User: The target is a small secreted protein from an unclassified Monosporascus, possibly just one domain of it.

Target sequence: MYTPSRTALLYSLLALASGTPISRSTLAAAGESWTITSMSRNCTASLSECTWTFGIETPIDGEMGAVTDWCEHTVLSPGAGTPATRVPAGESPASSCGKDGRFTVASGWSGVFGEGEGFTVLSVADYAARTIAFPSYRDRDVEGGAVVVPDKNCTVGVIPA

Starting minibinder: MDLFSAARLISADATPEDVAEVYRENLTDLVDDPDDIVNAYLEIPGEPIILLGPVTFEDDVSSGIESTFDKYDYDEPATLHIVVQ

Structure prediction before any mutation:
Amino acid sequence: MYTPSRTALLYSLLALASGTPISRSTLAAAGESWTITSMSRNCTASLSECTWTFGIETPIDGEMGAVTDWCEHTVLSPGAGTPATRVPAGESPASSCGKDGRFTVASGWSGVFGEGEGFTVLSVADYAARTIAFPSYRDRDVEGGAVVVPDKNCTVGVIPA
Amino acid sequence: MDLFSAARLISADATPEDVAEVYRENLTDLVDDPDDIVNAYLEIPGEPIILLGPVTFEDDVSSGIESTFDKYDYDEPATLHIVVQ
């Protein structure tokens, strides 16, 4: 029975020199999609707080149909100079939402494409199923509390073990 | 839209700079278009997912990683997830 050791790891690296490293393989999507429905962002006038309100529509296992979980994700300004409309990832706590807290939602804003091209990505995770999706919205699509139309279909990824 | 992902184990004694380097090393393997959006997130046992992106190929997630390490005192390996959509 082959048992890896430091010497065996050196041989394994030589054997893998012509191939893909173990830790670098591309992981497949979960093969399903979710729909983010009726997305809107509503902010206080001071921009100290913005709340993202939306539905997460997921397929019913073994049936033709879907169930929708409703979510509110609140983003607080971290302080001077950063309005709640522009809070980067990691600067605001995640929210638990949906029936029985099924989903964990976080968000991050980016201005990397320049002025007027700001956008927010949400991470929407179902930890029990180890699935996750990353819907994104441009600032202009959510300005003034507008409801996003059409609803957004998201490819669902697997959170690897 | 396709999702392409990689996961990398990050040792408990890694510095924020170590994590940022692992991130940058893997971008060239995953990103075909410099305008592709990359969603990095950190998975620490017992903690909520910590979103580090969205970013593009040219961006640096170092400040998000540093903020995460400042907030969490963990002594178990974490997993860095890199997702291109």
């Amino acid at each position: 029975m082959y048992t890896p050791s430091r010497t065996a790891l050196l041989y394994s690296l030589l054997a893998l020199a012509s191939g893909t490293p173990i830790s670098r393989s591309t992981l497949a999507a979960a093969g399903e999609s979710w729909t983010i429905t009726s997305m809107s962002r509503n902010c206080t006038a001071s921009l100290s707080e913005c709340t993202w309100t939306f539905g997460i529509e997921t397929p019913i296992d073994g049936e033709m149909g879907a169930v929708t979980d409703w979510c509110e994700h609140t983003v607080l300004s971290p302080g001077a100079g950063t309005p709640a409309t522009r809070v980067p990832a990691g600067e605001s706590p995640a929210s638990s939402c949906g029936k029985d807290g099924r989903f964990t939602v976080a968000s991050g804003w980016s201005g990397v494409f320049g002025e007027g091209e700001g956008f927010t990505v949400l991470s929407v995770a179902d930890y029990a199923a180890r699935t996750i999706a990353f819907p994104s919205y441009r600032d202009r699509d959510v300005e003034g509390g507008a409801v996003v139309v059409p609803d957004k279909n998201c490819t669902v990824g697997v959170i690897p073990a | 839209m396709d999702l392409f992902s990689a996961a990398r184990l990050i040792s408990a004694d890694a510095t924020p700079e170590d994590v940022a380097e692992v991130y940058r090393e893997n971008l060239t393997d995953l990103v075909d278009d410099p305008d592709d959006i990359v969603n990095a997130y950190l998975e620490i046992p017992g903690e909520p997912i910590i979103l580090l992106g969205p970013v593009t190929f040219e961006d640096d997630v170092s400040s998000g990683i540093e903020s995460t390490f400042d907030k969490y005192d963990y002594d178990e390996p974490a997993t860095l997830h890199i997702v291109v959509q």

All structures and outcomes here are computed predictions, with no binding measurements behind them.

What do S5Q and L9P do together?

Reply: The variant ranks better and becomes the template. In the binder's first strand, Ser5 only grazes target Ser25 and Leu27, whereas the longer Gln5 lies against target Ala28 and Pro160 and hydrogen-bonds to the Val158 backbone. Neither leucine nor proline at position 9 keeps a steady contact. Gln5 is the likelier contributor, though this pairing cannot establish that.

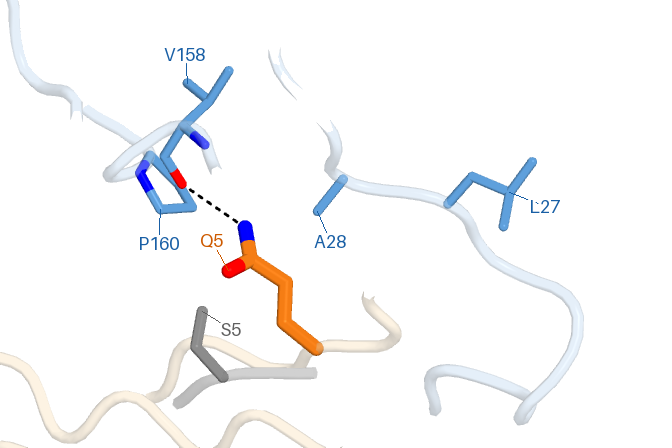
S5Q near target Leu27, Ala28, Val158 and Pro160, with the old side chain gray, the new one orange and target residues blue. Throughout, dashed lines are the polar contacts of just the one model drawn; a bond that most other predictions lack is treated as absent in the text.

User: What about L52M?

Reply: It is predicted to be deleterious, so Leu52 stays. Both side chains merely brush target Ala89 from this loop. Elsewhere, binder Ala7 loses contact with target Pro160, while binder Gln85 gains a hydrogen bond to the target's Phe134 backbone. The local contacts leave the decline unexplained.

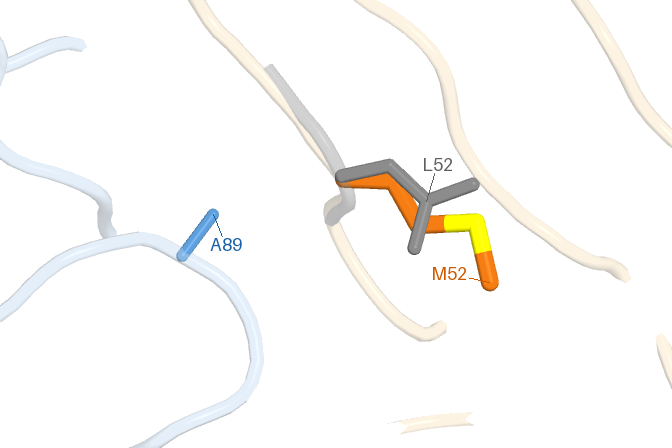
L52M beside target Ala89, with the old binder laid onto the new pose.

User: And I49Q, in the same loop?

Reply: This ranks better and is carried forward. Ile49 rests only on target Tyr127. Gln49 keeps that contact, reaches target Thr104, and hydrogen-bonds to the backbones of Thr104 and Ser123 and to the Ser123 side chain. Binder Pro48 also settles against target Ala94 and Thr104. An amide can both donate and accept hydrogen bonds, which probably suits the polar groups on these target strands.

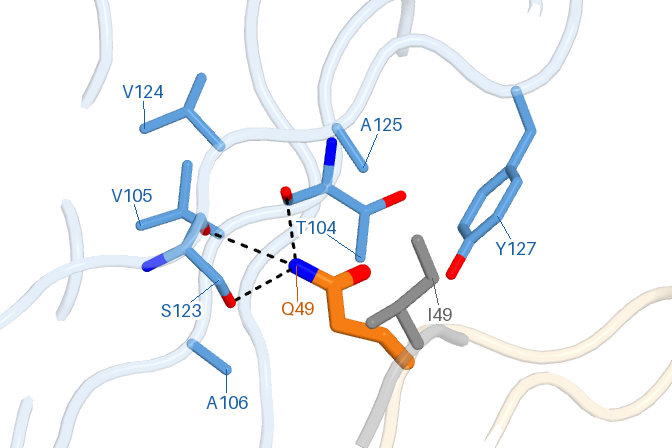
I49Q among target Thr104, Ala106, Ser123 and Tyr127.

User: How does P9K fare?

Reply: It ranks worse, and the template keeps Pro9. Lysine adds a hydrogen bond from the first strand to the backbone of target Ala161, where proline has no lasting contact. That does not account for the result, but it shows that an extra bond need not improve a design.

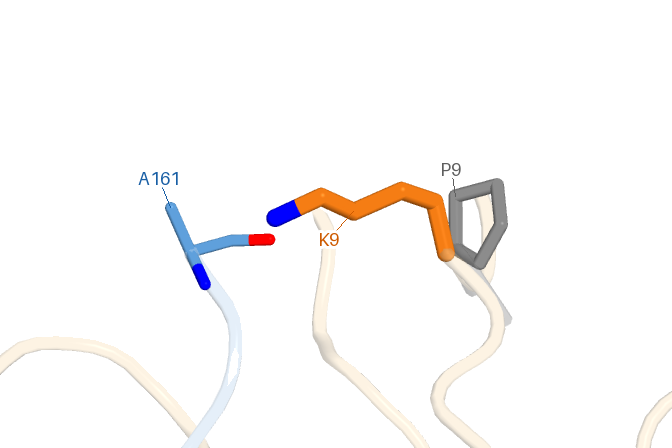
P9K near target Ala161.

User: What happens with F4R?

Reply: The edit is predicted to be beneficial and joins the template. Phe4, in the first strand, lies against target Arg24. Arg4 puts a positive charge near that same arginine, which would ordinarily be unfavorable. The binder also shifts its pose, so the gain may arise elsewhere; this contact does not explain it.

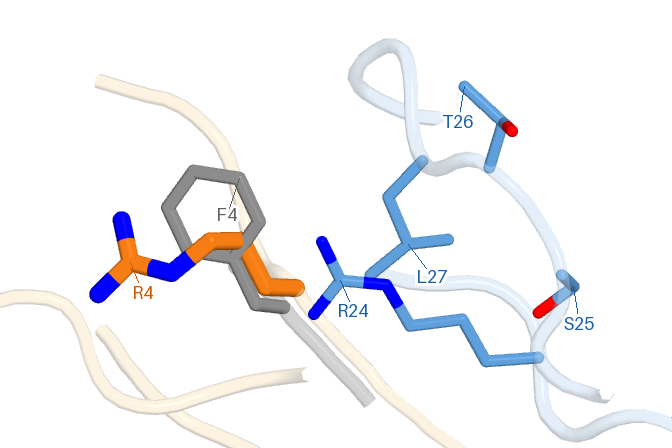
F4R near target Arg24, Ser25, Thr26 and Leu27.

User: And K71R, in the second helix?

Reply: It is predicted to be neutral, so Lys71 remains. Both residues hydrogen-bond to the backbone of target Gly90. Lysine forms a salt bridge with target Glu91, while arginine simply rests against it in a shifted pose. Either long, positive side chain seems acceptable.

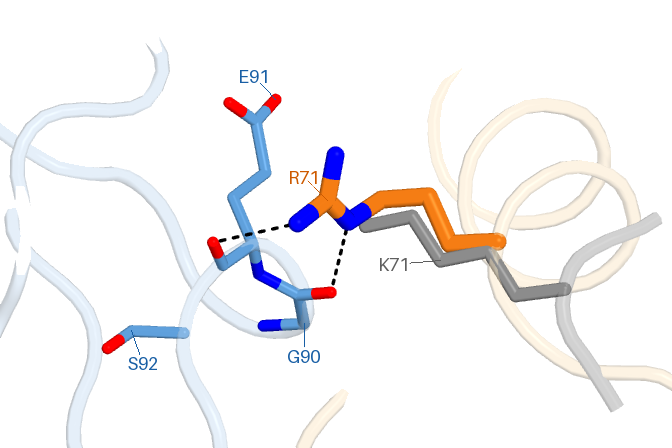
K71R beside target Gly90, Glu91 and Ser92.

User: What do Q5L, D29E and I37L do as a set?

Reply: They rank far worse and are dropped. No reliable pose emerges, so the new contacts are unknown. In the template, Gln5 bonds to the target's Val158 backbone, the backbone of loop residue Asp29 bonds to target Arg24, and Ile37, in a loop, meets target Phe113 and Phe119. Leucine cannot reproduce glutamine's side-chain bond, but any of the edits could be responsible.

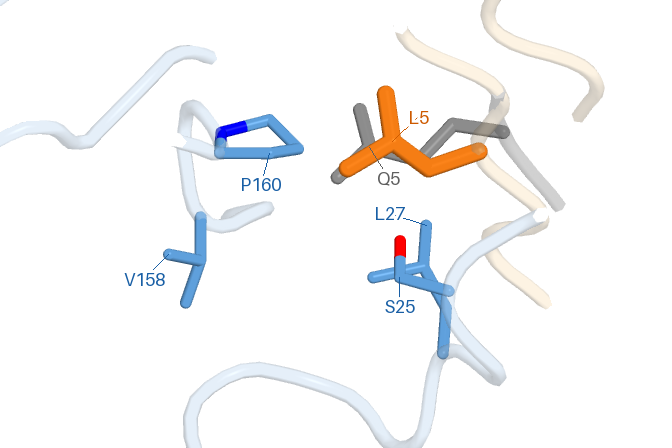
Q5L near target Ser25, Leu27, Val158 and Pro160, with the variant laid onto the earlier design's pose.

User: What about P34K, P48Q and Q49N?

Reply: The combination is predicted to be strongly deleterious and is not kept. As the pose shifts, Asn49 retains target Tyr127 but loses the hydrogen bonds to Thr104 and Ser123, perhaps because it is a carbon shorter than glutamine. Gln48 touches target Ala94 but lacks proline's contact with Thr104. Loop position 34 makes no steady contact either way.

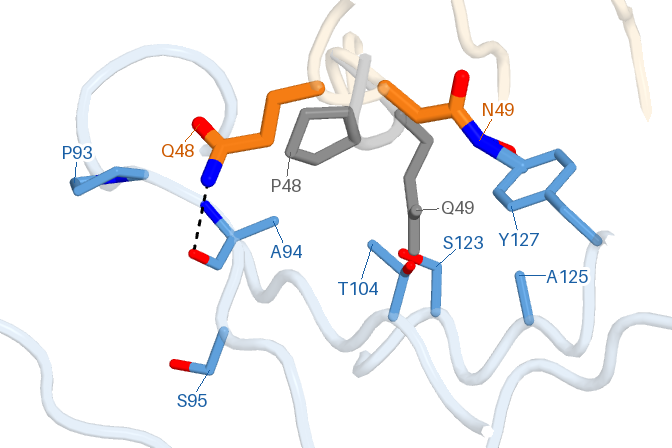
Q49N and P48Q near target Ala94, Thr104, Ser123 and Tyr127.

User: And N39L, Q49D and D59E?

Reply: This variant ranks far worse, leaving the template unchanged. In the second strand, Leu39 keeps asparagine's contact with target Phe134 and adds Val121. Asp49, however, only skims target Tyr127, and Glu59 loses aspartate's faint loop contact with target Val112. The pose moves, and binder Pro48 leaves target Ala94 and Thr104. Losing Gln49's hydrogen bonds is a plausible cause, though it is not isolated.

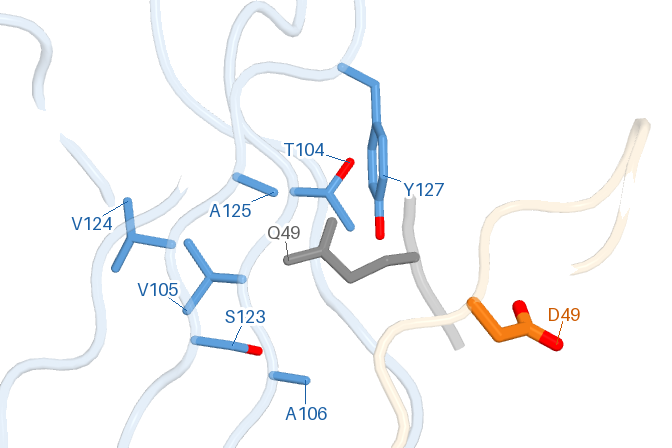
Q49D among target Thr104, Ala106, Ser123 and Tyr127.

User: What does Q5Y do alone?

Reply: It ranks far worse, so Gln5 stays. Tyr5 lies along target Ser25, Thr26, Leu27 and Pro160 and forms a backbone hydrogen bond with Ser25, but the bond to Val158 disappears. The pose shifts, and binder Leu51 loses target Ser123. The bulky ring may seat the binder less well than a slender amide does.

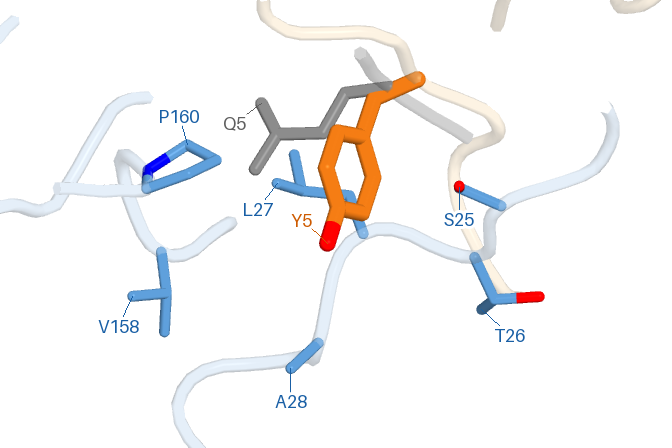
Q5Y near target Ser25, Thr26, Leu27, Val158 and Pro160.

User: And Q49L alone?

Reply: The edit is predicted to be strongly deleterious and is discarded. Leu49 touches target Tyr127 and bonds to it through the binder backbone, but the hydrogen bonds to Thr104 and Ser123 vanish. Binder Pro48 loses its contacts as the pose moves. Together with the isoleucine, asparagine and aspartate results, this suggests the site needs both glutamine's reach and its amide.

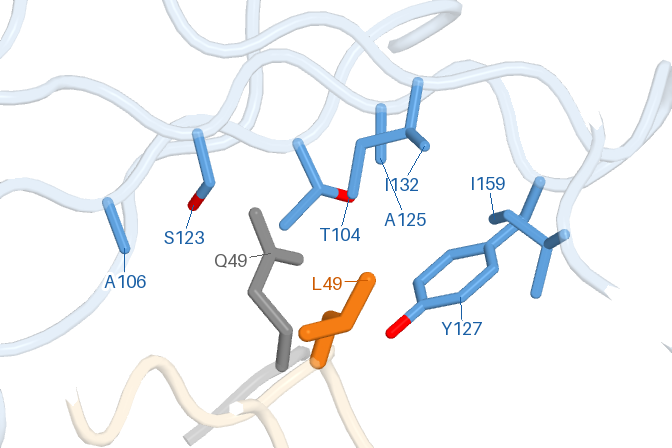
Q49L near target Thr104, Ser123 and Tyr127.

User: How do N26S, I37V and E58W fare?

Reply: They rank worse and are left out. The smaller Val37 still meets target Phe113 and Phe119, while positions 26, in the first helix, and 58, in a loop, have no steady contact before or after. Binder Gln5 loses target Leu27, and binder Arg8 loses its bond to the target's Ser23 backbone. No single edit clearly explains the decline.

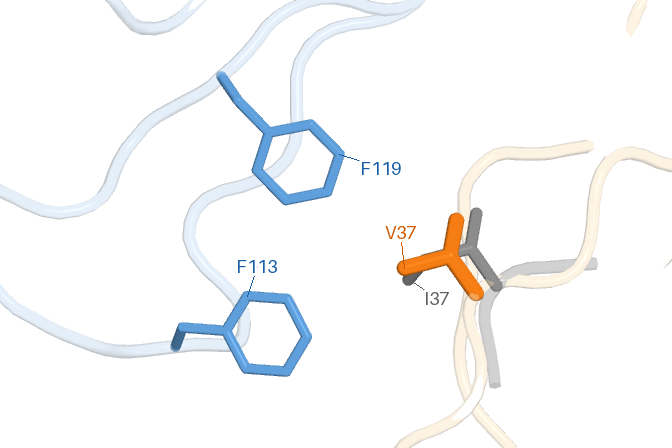
I37V beside target Phe113 and Phe119.

User: What about Q5V, N39I and E43Q?

Reply: The set ranks far worse, and the template stands. In a shifted pose, Val5 touches only target Ser25, giving up Leu27, Pro160 and the Val158 bond. Uncharged Gln43, in the second strand, loses glutamate's salt bridge with target Arg130 and its contact with Tyr127. Ile39 still meets target Phe134. The changes at 5 and 43 are both plausible causes.

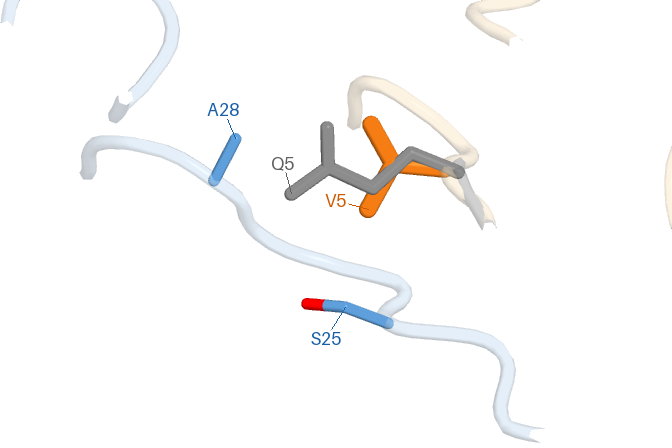
Q5V near target Ser25 and Ala28, with the old binder laid onto the new pose.

User: And N26E, I37E and F57R?

Reply: These are predicted to be strongly deleterious and are not adopted. Glu26 gains a salt bridge with target Arg24, but Glu37 leaves target Phe113 and Phe119, and the pose changes. A carboxylate is probably a poor match for that aromatic patch, though its effect is not isolated. Loop position 57 holds no steady contact with either residue.

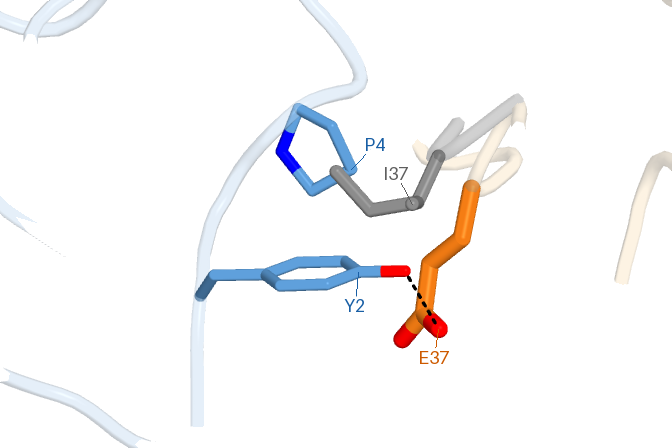
I37E with target Tyr2 and Pro4, the old binder laid onto the new pose.

User: What do M1G, P9K and D59E do together?

Reply: They rank better, and all three enter the template. Gly1 makes a backbone hydrogen bond to target Thr155 and Lys9 touches target Thr20, where Met1 and Pro9 have no steady contacts. The longer Glu59 rests on target Val112, which aspartate only brushes. The pose also shifts. P9K ranks worse alone on an earlier template, and D59E appears in an unfavorable set, so context may matter and no edit can take the credit.

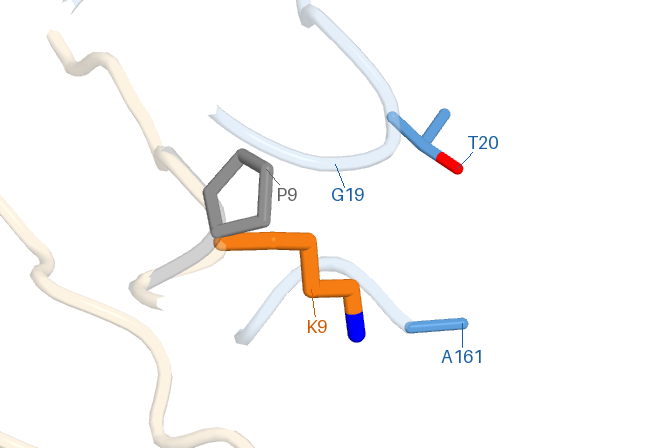
P9K near target Gly19, Thr20 and Ala161, with the old binder laid onto the new pose.

User: And V22I, L52I and G64R?

Reply: This set is predicted to be beneficial and is kept. Arg64 reaches from the second helix to target Ala89, which glycine does not contact. Position 52 still just grazes that alanine, and position 22, in the first helix, remains without a steady contact. Binder Gln49 gains a hydrogen bond to the side chain of target Thr104. Either new contact could contribute.

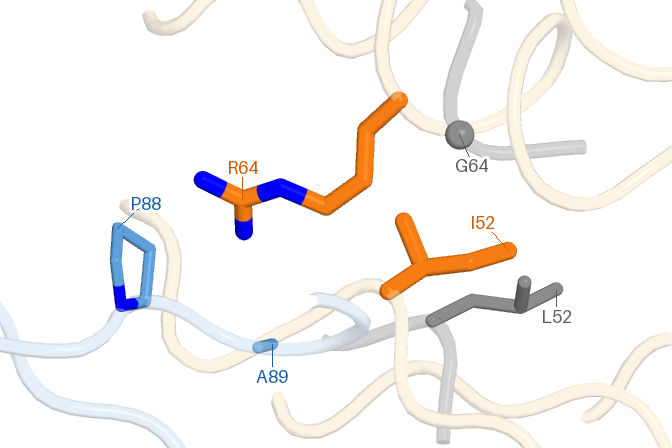
G64R and L52I near target Pro88 and Ala89.

User: Which design is best overall, and what does this target want?

Reply: The variant just described is best. It carries M1G, F4R, S5Q, L9K, V22I, I49Q, L52I, D59E and G64R, ranks far better than the start, and has a confidently predicted interface.

Its sequence is: GDLRQAARKISADATPEDVAEIYRENLTDLVDDPDDIVNAYLEIPGEPQILIGPVTFEEDVSSRIESTFDKYDYDEPATLHIVVQ

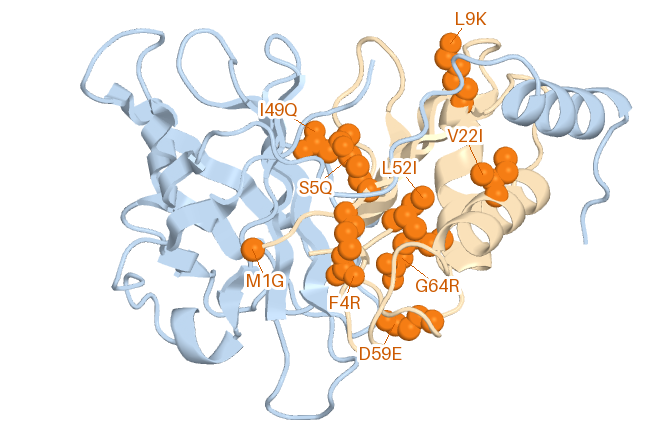
The final complex, with the target pale blue, the binder pale orange and side chains that differ from the start as orange spheres.

The predictions most clearly favor two binder glutamines: Gln49, hydrogen-bonding to target Thr104 and Ser123, and Gln5, lying against target Ala28 and Pro160 while bonding to the Val158 backbone.

The best design also keeps largely nonpolar contacts: binder Ile37 on target Phe113 and Phe119, Tyr41 on Ile132 and Phe134, Pro48 on Ala94 and Thr104, Leu51 on Ala89 and Ala106, and Pro54 on Phe119 and Val121. Binder Glu43 supplies a negative charge for target Arg130. These positions are not tested singly, so their individual importance is less certain.

The predictions disfavor leucine at 49, tyrosine at 5 and methionine at 52. With weaker evidence from combined edits, they also argue against shorter side chains at 49, aliphatic ones at 5, a negative charge at 37 and removing the charge at 43. New contacts rarely appear to compensate for losing either glutamine's hydrogen bonds.